# Fitting a nanobody to a Rieske protein

The target was a Rieske (2Fe-2S) protein from Gammaproteobacteria, or possibly one domain of it. Its binding site spanned strands and loops, with a patch of hydrophobic side chains flanked by polar and charged ones.

Target sequence: MERELCALADIPDGGTRGIRLQPGARYADLVLARRGAQVYAYRNSCPHTGAPMERESGDDDFLDYQGLHIQCGIHAAIFRFEDGFCLWGPCARRRLEAVAVRIDDGRVIALDVRPWLRD

Starting nanobody (VHH) sequence: EVQLVESGGGLVQPGGSLRLSCTASGMISDSYNMGWYRQAPGNQRELAATIFGDDSTLYADSVKGRFTISRDKNTVYLQMNSLKPEDTAVYYCHLIQDINPYTVGQYWGQGTQVTVSS

Backbone model:
Amino acid sequence: MERELCALADIPDGGTRGIRLQPGARYADLVLARRGAQVYAYRNSCPHTGAPMERESGDDDFLDYQGLHIQCGIHAAIFRFEDGFCLWGPCARRRLEAVAVRIDDGRVIALDVRPWLRD
Amino acid sequence: EVQLVESGGGLVQPGGSLRLSCTASGMISDSYNMGWYRQAPGNQRELAATIFGDDSTLYADSVKGRFTISRDKNTVYLQMNSLKPEDTAVYYCHLIQDINPYTVGQYWGQGTQVTVSS
Repeated sequence: MERELCALADIPDGGTRGIRLQPGARYADLVLARRGAQVYAYRNSCPHTGAPMERESGDDDFLDYQGLHIQCGIHAAIFRFEDGFCLWGPCARRRLEAVAVRIDDGRVIALDVRPWLRD
Repeated sequence: EVQLVESGGGLVQPGGSLRLSCTASGMISDSYNMGWYRQAPGNQRELAATIFGDDSTLYADSVKGRFTISRDKNTVYLQMNSLKPEDTAVYYCHLIQDINPYTVGQYWGQGTQVTVSS
């Protein structure tokens, strides 16, 4: 079950964006991280507690201070863009749950959103 | 605080080798990671290699099999073999540790230039 998530241009280069699959959700369902023409998508669930990773500053602020890693806003765990590997924090050496995506005509397409749809 | 001092960069021909070192000093906790990030012109800084507290390692796919990270106490080394022009970058030593349960400290060296050119 494929689904268009956003335009590539909607994600700042070197930045992140939260995606809600269901209208009205308090938190994003997915976190997208962009590096150039590459987009990496993950379930918005910290491996430590399962909690959403948003900071109080907003939905699209999933970066550490230097803008190099995805950071969980709860206990500051940091993750690689490329594979979601936890480099530091309570979930060290675990991973964010990856979501397969492709880029098609400047659109970011999730290949199967069924695992991320809530009951 | 924490200071990181790198050395070992330079100019080499393709296929050559270099060994980087980085010594950490200051207020270093019992648990921390050290590693190397690199930044080529026009690119963002990216992880090349890291070594964890238990001496397990992680490498970027682009350097796997050519680079080896190792540690002796508070000094980490990056042995870089079979160097390619695309390895040209500034290499930054990186240390990460907890400051408290809710705050992570990330520390960076000043960087050392590696240039691979014929």

All structures and outcomes described here are model predictions, not experimental measurements. Residues are numbered sequentially along each chain, without an antibody numbering scheme.

The starting nanobody used its three binding loops, CDR1, CDR2 and CDR3, to cover the target's Ile78, Phe85, Leu87 and Trp88 and to reach Asp64 and Arg93. Its framework also took part, resting against the target's Leu68 and His69.

## Mutant 1: Aspartate 98 to proline

Changing aspartate 98 to proline in CDR3 was predicted to be severely damaging. Asp98 had rested against the target's Trp88 and hydrogen-bonded to it, whereas the mutant could not be placed reliably. Proline's side chain cannot form that bond, and its ring restricts the backbone, so either effect may have contributed.

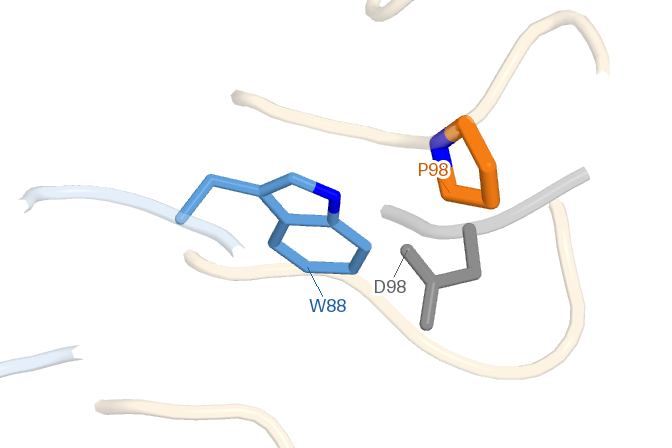
Aspartate 98 to proline beside the target's Trp88, with the old side chain in gray, the new one in orange and the target in blue. Throughout, dashed lines are the polar contacts of just the one model drawn; the discussion ignores those that don't recur across predictions.

## Mutant 2: Serine 31 to aspartate

In CDR1, serine 31 to aspartate was predicted to be tolerated, with no real gain. Both side chains only grazed the target's Trp88, so the added charge apparently had nothing to engage. The starting design stayed in place.

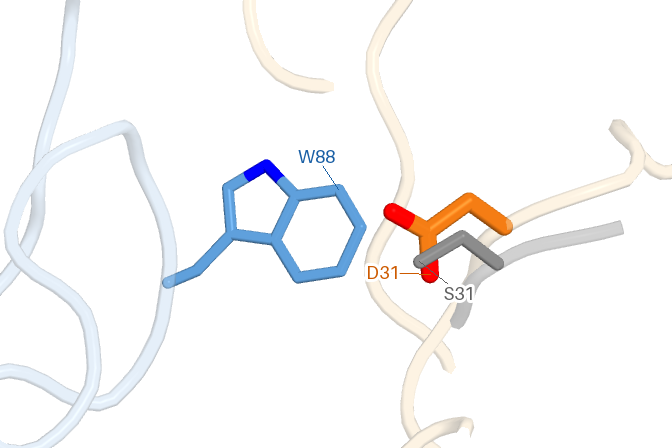
Serine 31 to aspartate near the target's Trp88.

## Mutant 3: Tyrosine 32 to methionine and glutamine 106 to histidine

Together, tyrosine 32 to methionine in CDR1 and glutamine 106 to histidine in CDR3 were predicted to diminish binding sharply. Tyr32 had merely brushed the target's Trp88, while Gln106 had hydrogen-bonded to the target's Asp64. Losing that bond is a plausible cause, but the modelled complex was uncertain, and neither change can be blamed alone.

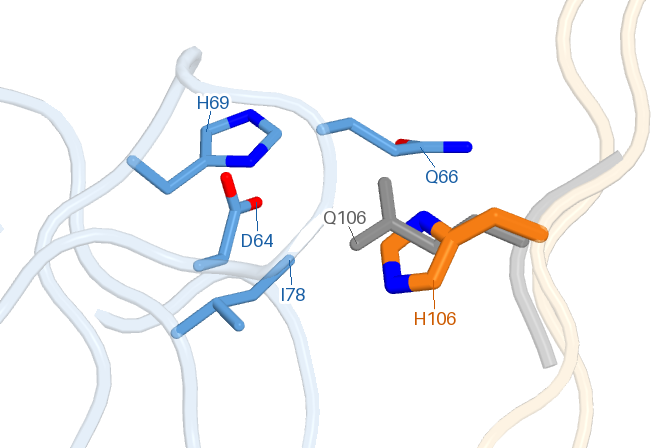
Glutamine 106 to histidine among the target's Asp64, Gln66, His69 and Ile78.

## Mutant 4: Serine 31 to histidine

Serine 31 to histidine left predicted binding about the same and was not kept. Like serine, the larger ring made only glancing contact with the target's Trp88, suggesting that this position lay at the margin of the interface.

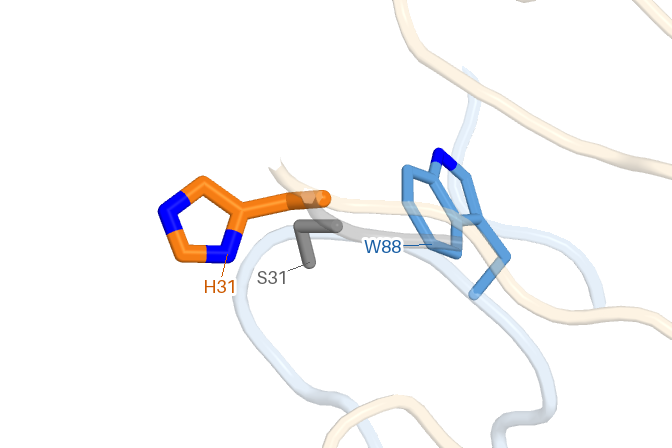
Serine 31 to histidine near the target's Trp88.

## Mutant 5: Proline 101 to serine

Proline 101 to serine in CDR3 was predicted to be tolerated, but offered no advantage and was set aside. Either residue scarcely reached the target's His75. The loop apparently did not depend on proline's stiffness here.

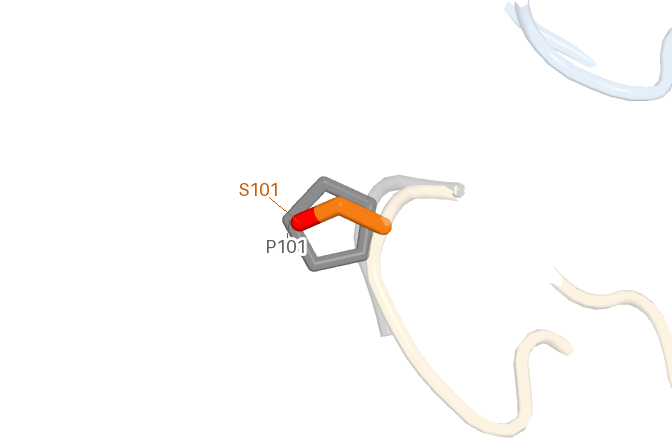
Proline 101 to serine, with no target residue close enough to be drawn.

## Mutant 6: Aspartate 98 to serine

Predicted binding diminished when aspartate 98 was changed to serine. No dependable arrangement of the complex emerged. Serine can form hydrogen bonds, but it is shorter and uncharged, and may have been unable to engage the target's Trp88 as aspartate did.

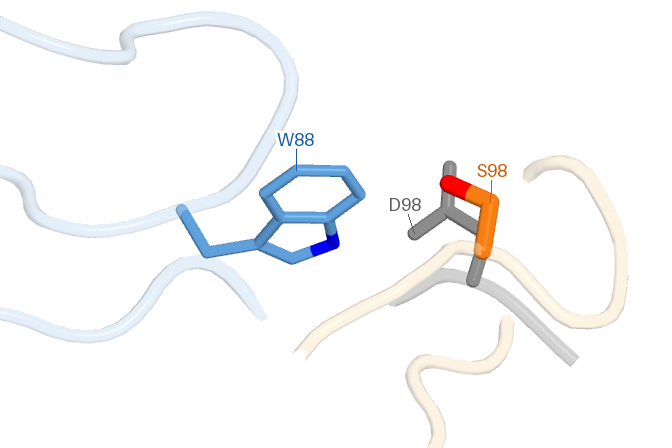
Aspartate 98 to serine beside the target's Trp88.

## Mutant 7: Glutamine 106 to arginine

Glutamine 106 to arginine was predicted to be highly damaging. A positive charge might seem a natural partner for the target's Asp64, yet the nanobody no longer had a well-defined position on the target. Arginine may have been too long for the space in which glutamine made its hydrogen bond. The starting sequence remained the best design so far.

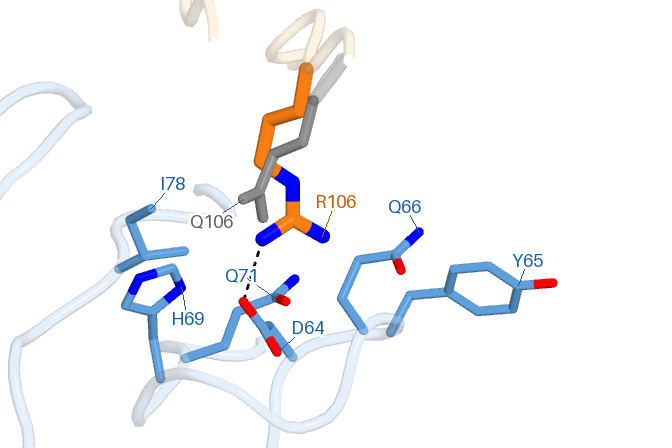
Glutamine 106 to arginine among target residues including Asp64, Gln66, His69 and Ile78.

## Mutant 8: Serine 56 to aspartate

In CDR2, serine 56 to aspartate was predicted to boost binding. Serine had hardly touched the target's Arg93, whereas aspartate formed a salt bridge with it. The nanobody's Asp54 already paired with that arginine, whose broad, positively charged tip can accommodate more than one partner. The added attraction probably explains the gain, and Asp56 was carried forward.

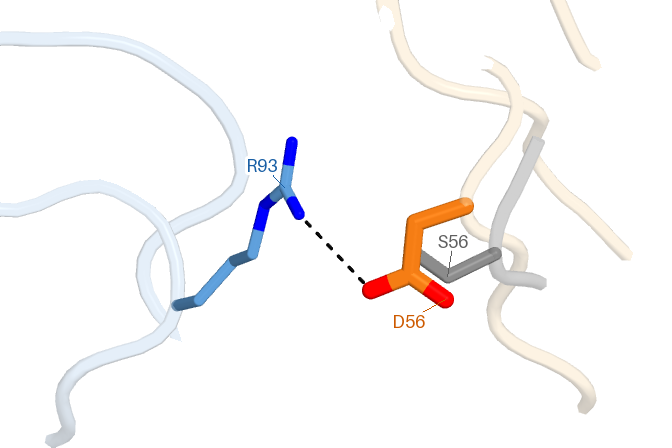
Serine 56 to aspartate beside the target's Arg93.

## Mutant 9: Leucine 58 to tyrosine

Leucine 58 to tyrosine, also in CDR2, was predicted to be advantageous. In the best design so far, leucine had leaned on the target's Phe85. Tyrosine kept that contact, lay against the target's Arg80, and hydrogen-bonded to both Arg80 and Asp83. The nanobody's Leu47 also gained contact with Arg80.

An aromatic ring tipped with a hydroxyl seems well suited to this boundary between hydrophobic and charged surface. Tyr58 was kept alongside Asp56.

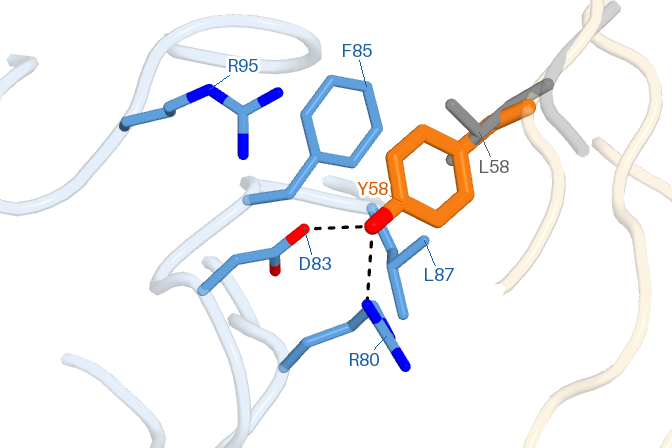
Leucine 58 to tyrosine among the target's Arg80, Asp83, Phe85, Leu87 and Arg95.

## Mutant 10: Tyrosine 32 to tryptophan

Changing tyrosine 32 to tryptophan in CDR1 was predicted to diminish binding, so tyrosine stayed. Both rings only skimmed the target's Trp88, and the contacts do not explain the decline.

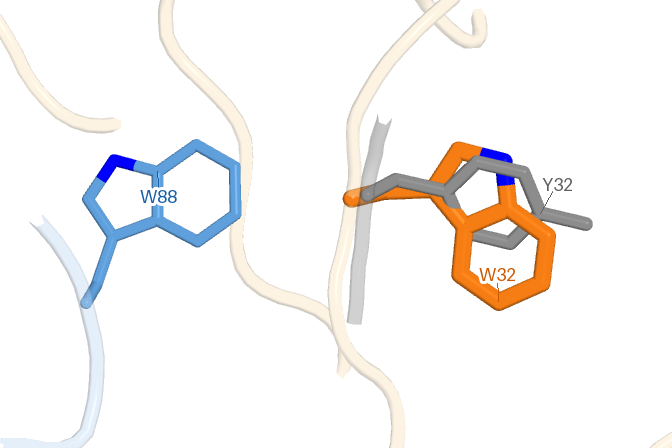
Tyrosine 32 to tryptophan near the target's Trp88.

## Mutant 11: Threonine 50 to leucine and valine 104 to proline

The pairing of threonine 50 to leucine in CDR2 with valine 104 to proline in CDR3 was predicted to boost binding. Leu50 settled against the target's Leu87, which threonine had barely reached. Pro104 kept valine's contact with the target's Trp88 and added Ala76. Meanwhile, the framework's Leu47 lost touch with the target's Arg80 and Leu87.

Closer hydrophobic packing by the loops may have outweighed that loss, although the share due to each change is unknown. Both were carried forward.

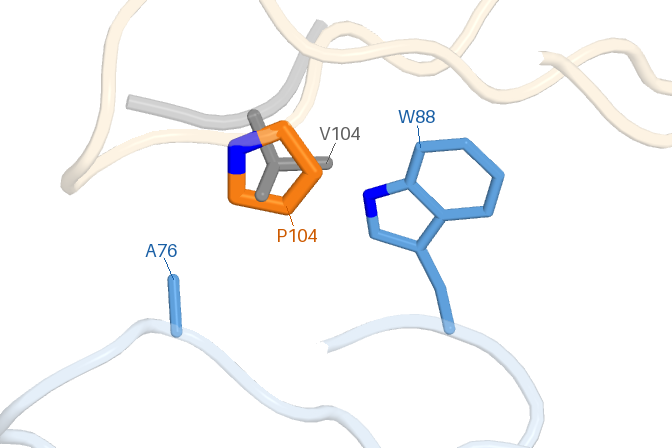
Valine 104 to proline beside the target's Ala76 and Trp88.

## Mutant 12: Phenylalanine 52 to tryptophan

Phenylalanine 52 to tryptophan in CDR2 was predicted to be damaging and was dropped. Tryptophan still lay against the target's Phe85 and Arg93. Elsewhere, however, the nanobody's Ile96 lost contact with the target's Ile78, and a backbone hydrogen bond between its Gln106 and the target's Tyr65 disappeared. The bulkier ring may have nudged the whole nanobody out of position.

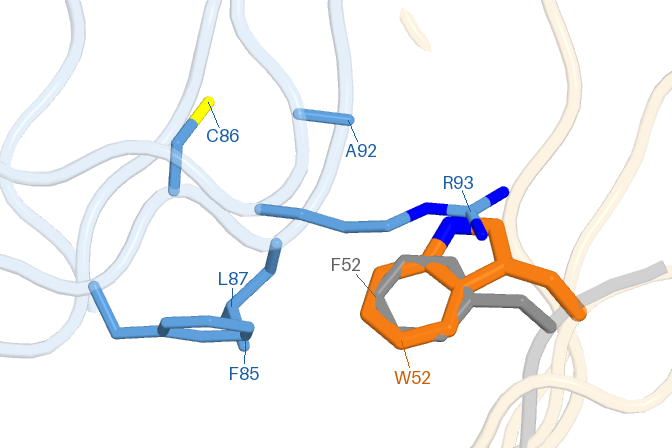
Phenylalanine 52 to tryptophan among the target's Phe85, Cys86, Leu87, Ala92 and Arg93.

## Mutant 13: Aspartate 98 to leucine

Predicted binding fell steeply with aspartate 98 to leucine. Leucine still touched the target's Trp88 but could not hydrogen-bond to it. The nanobody's Tyr37 also stopped packing against the target's His69, and its Tyr58 lost the hydrogen bond to Arg80. A like-charge approach between the nanobody's Glu46 and the target's Glu82 vanished too, evidently without compensating.

Taken with proline and serine, this suggests that position 98 needed aspartate's particular reach and polarity. Asp98 stayed.

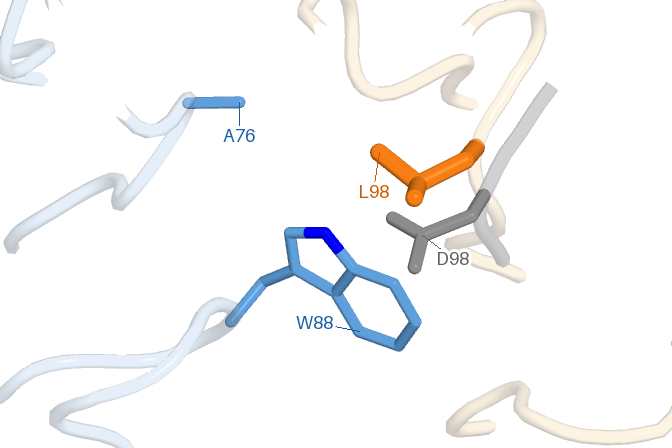
Aspartate 98 to leucine beside the target's Ala76 and Trp88.

## Mutant 14: Phenylalanine 52 to tyrosine

Changing phenylalanine 52 to tyrosine was predicted to diminish binding. Tyrosine hydrogen-bonded to the target's backbone at Cys86 and Leu87 and stayed against Arg93, where the nanobody's Asp56 gained packing as well. But the ring lost contact with the target's Phe85. That aromatic contact may have been worth more than the new bonds, which come at the cost of stripping water from polar groups. Phe52 was retained.

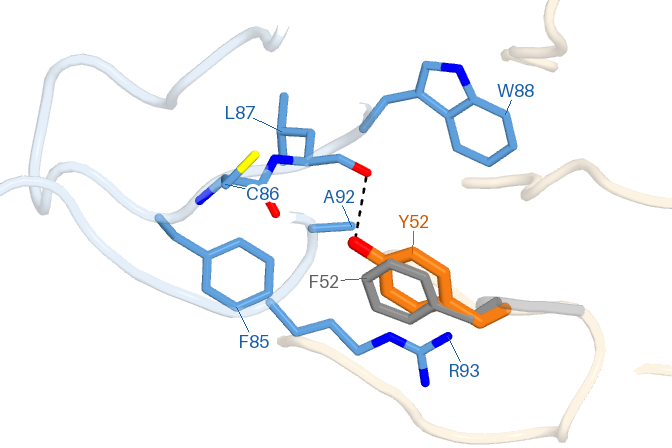
Phenylalanine 52 to tyrosine among target residues including Phe85, Cys86, Leu87 and Arg93.

## Mutant 15: Isoleucine 96 to phenylalanine

In CDR3, isoleucine 96 to phenylalanine was predicted to be advantageous. The ring preserved isoleucine's contacts with the target's Ile78 and Trp88 and extended to Leu87, probably covering the hydrophobic patch more fully. Elsewhere, the nanobody's Leu47 and Tyr102 regained contact with the target's Leu87 and His75, respectively, while its Pro104 slipped off Trp88. This became the best design so far.

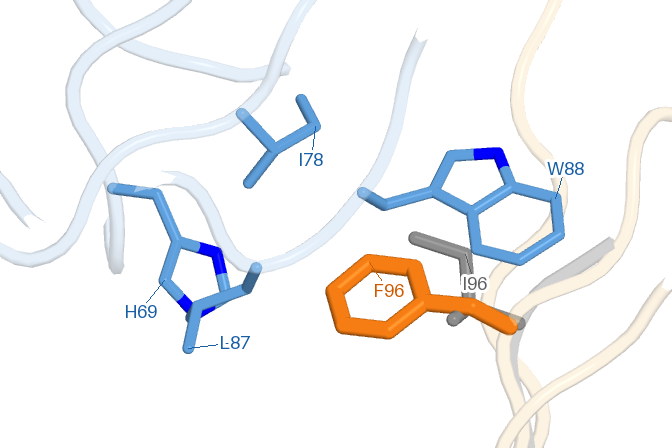
Isoleucine 96 to phenylalanine among the target's His69, Ile78, Leu87 and Trp88.

## Mutant 16: Tyrosine 58 to proline

Tyrosine 58 to proline was predicted to be severely damaging and was discarded. The complex could not be modelled with confidence. Proline lacks the aromatic ring and hydroxyl that had engaged the target's Arg80, Asp83 and Phe85, and it may also have distorted the local backbone.

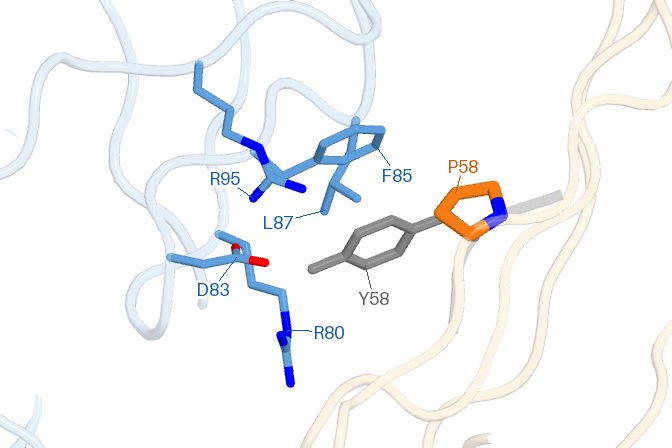
Tyrosine 58 to proline, laid onto the earlier design's pose, with the target's Arg80, Asp83, Phe85, Leu87 and Arg95.

## Mutant 17: Tyrosine 58 to threonine

With tyrosine 58 changed to threonine, binding was predicted to diminish greatly, so tyrosine remained. How this mutant would sit on the target was unclear. Threonine has a hydroxyl, but holds it close to the backbone, probably too far from the target's Arg80 and Asp83, and it offers no ring to Phe85.

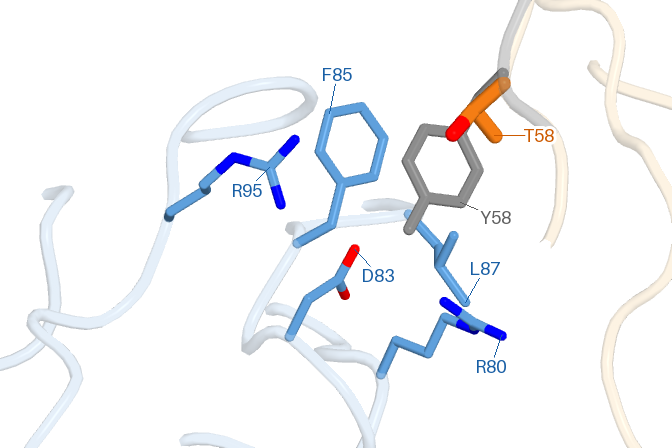
Tyrosine 58 to threonine, superimposed on the earlier design's pose, with the target's Arg80, Asp83, Phe85, Leu87 and Arg95.

## Mutant 18: Phenylalanine 52 to threonine

Phenylalanine 52 to threonine was predicted to be highly damaging and was not adopted. No trustworthy binding geometry was found. A small polar side chain presumably could not replace the broad surface that phenylalanine had presented to the target's Phe85 and Arg93.

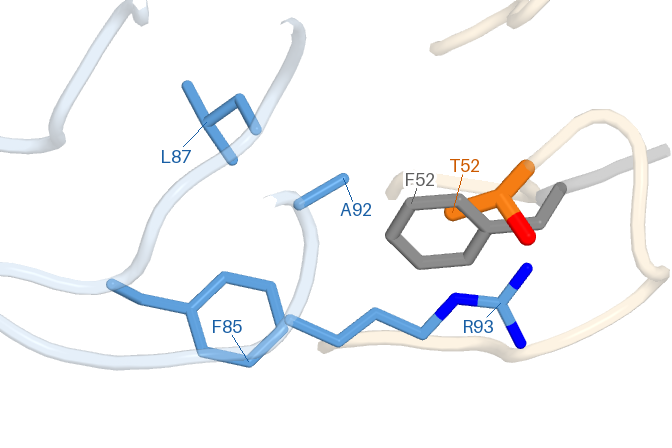
Phenylalanine 52 to threonine, placed in the earlier design's pose, with the target's Phe85, Leu87, Ala92 and Arg93.

## The final design

Mutant 15 was the best overall and was predicted to bind far better than the starting nanobody. It combined serine 56 to aspartate, leucine 58 to tyrosine, threonine 50 to leucine, valine 104 to proline and isoleucine 96 to phenylalanine. Its interface was modelled with confidence.

Final sequence: EVQLVESGGGLVQPGGSLRLSCTASGMISDSYNMGWYRQAPGNQRELAALIFGDDDTYYADSVKGRFTISRDKNTVYLQMNSLKPEDTAVYYCHLFQDINPYTPGQYWGQGTQVTVSS

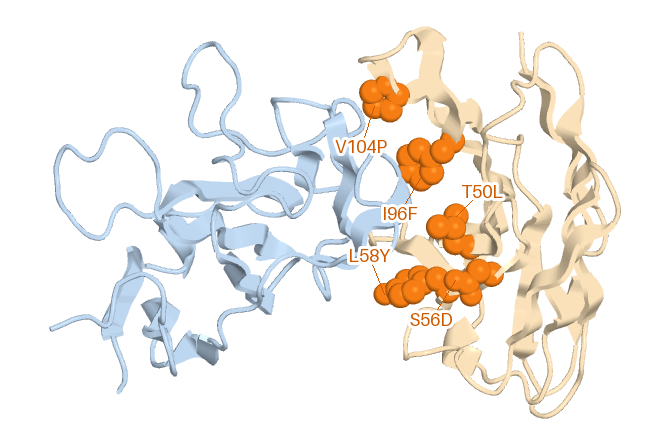
The whole final complex, with the target in pale blue, the nanobody in pale orange and the side chains that differ from the start as orange spheres.

## What this target wants from a binder

The predictions favored hydrophobic cover over the target's Ala76, Ile78, Leu87 and Trp88, supplied by phenylalanine at nanobody position 96 and by Leu50 and Pro104, which were tested only as a pair. Against the target's Phe85 and Arg93, they preferred phenylalanine at 52 to a larger ring, a hydroxyl-bearing ring or a small polar side chain.

Around that patch, they favored closely matched polar partners: aspartate at 56 joining Asp54 at the target's Arg93, tyrosine at 58 reaching Arg80 and Asp83, aspartate at 98 bonding to Trp88, and glutamine at 106 bonding to Asp64. The nanobody's Asn33, Tyr37 and Trp108 also made hydrogen bonds in the final model, though, like Asp54, they were never varied.

Positions 31 and 101 tolerated the changes tried without benefit. The predictions argued against tryptophan at 32 and, most strongly, against threonine at 52, proline or threonine at 58, proline or leucine at 98, and arginine at 106.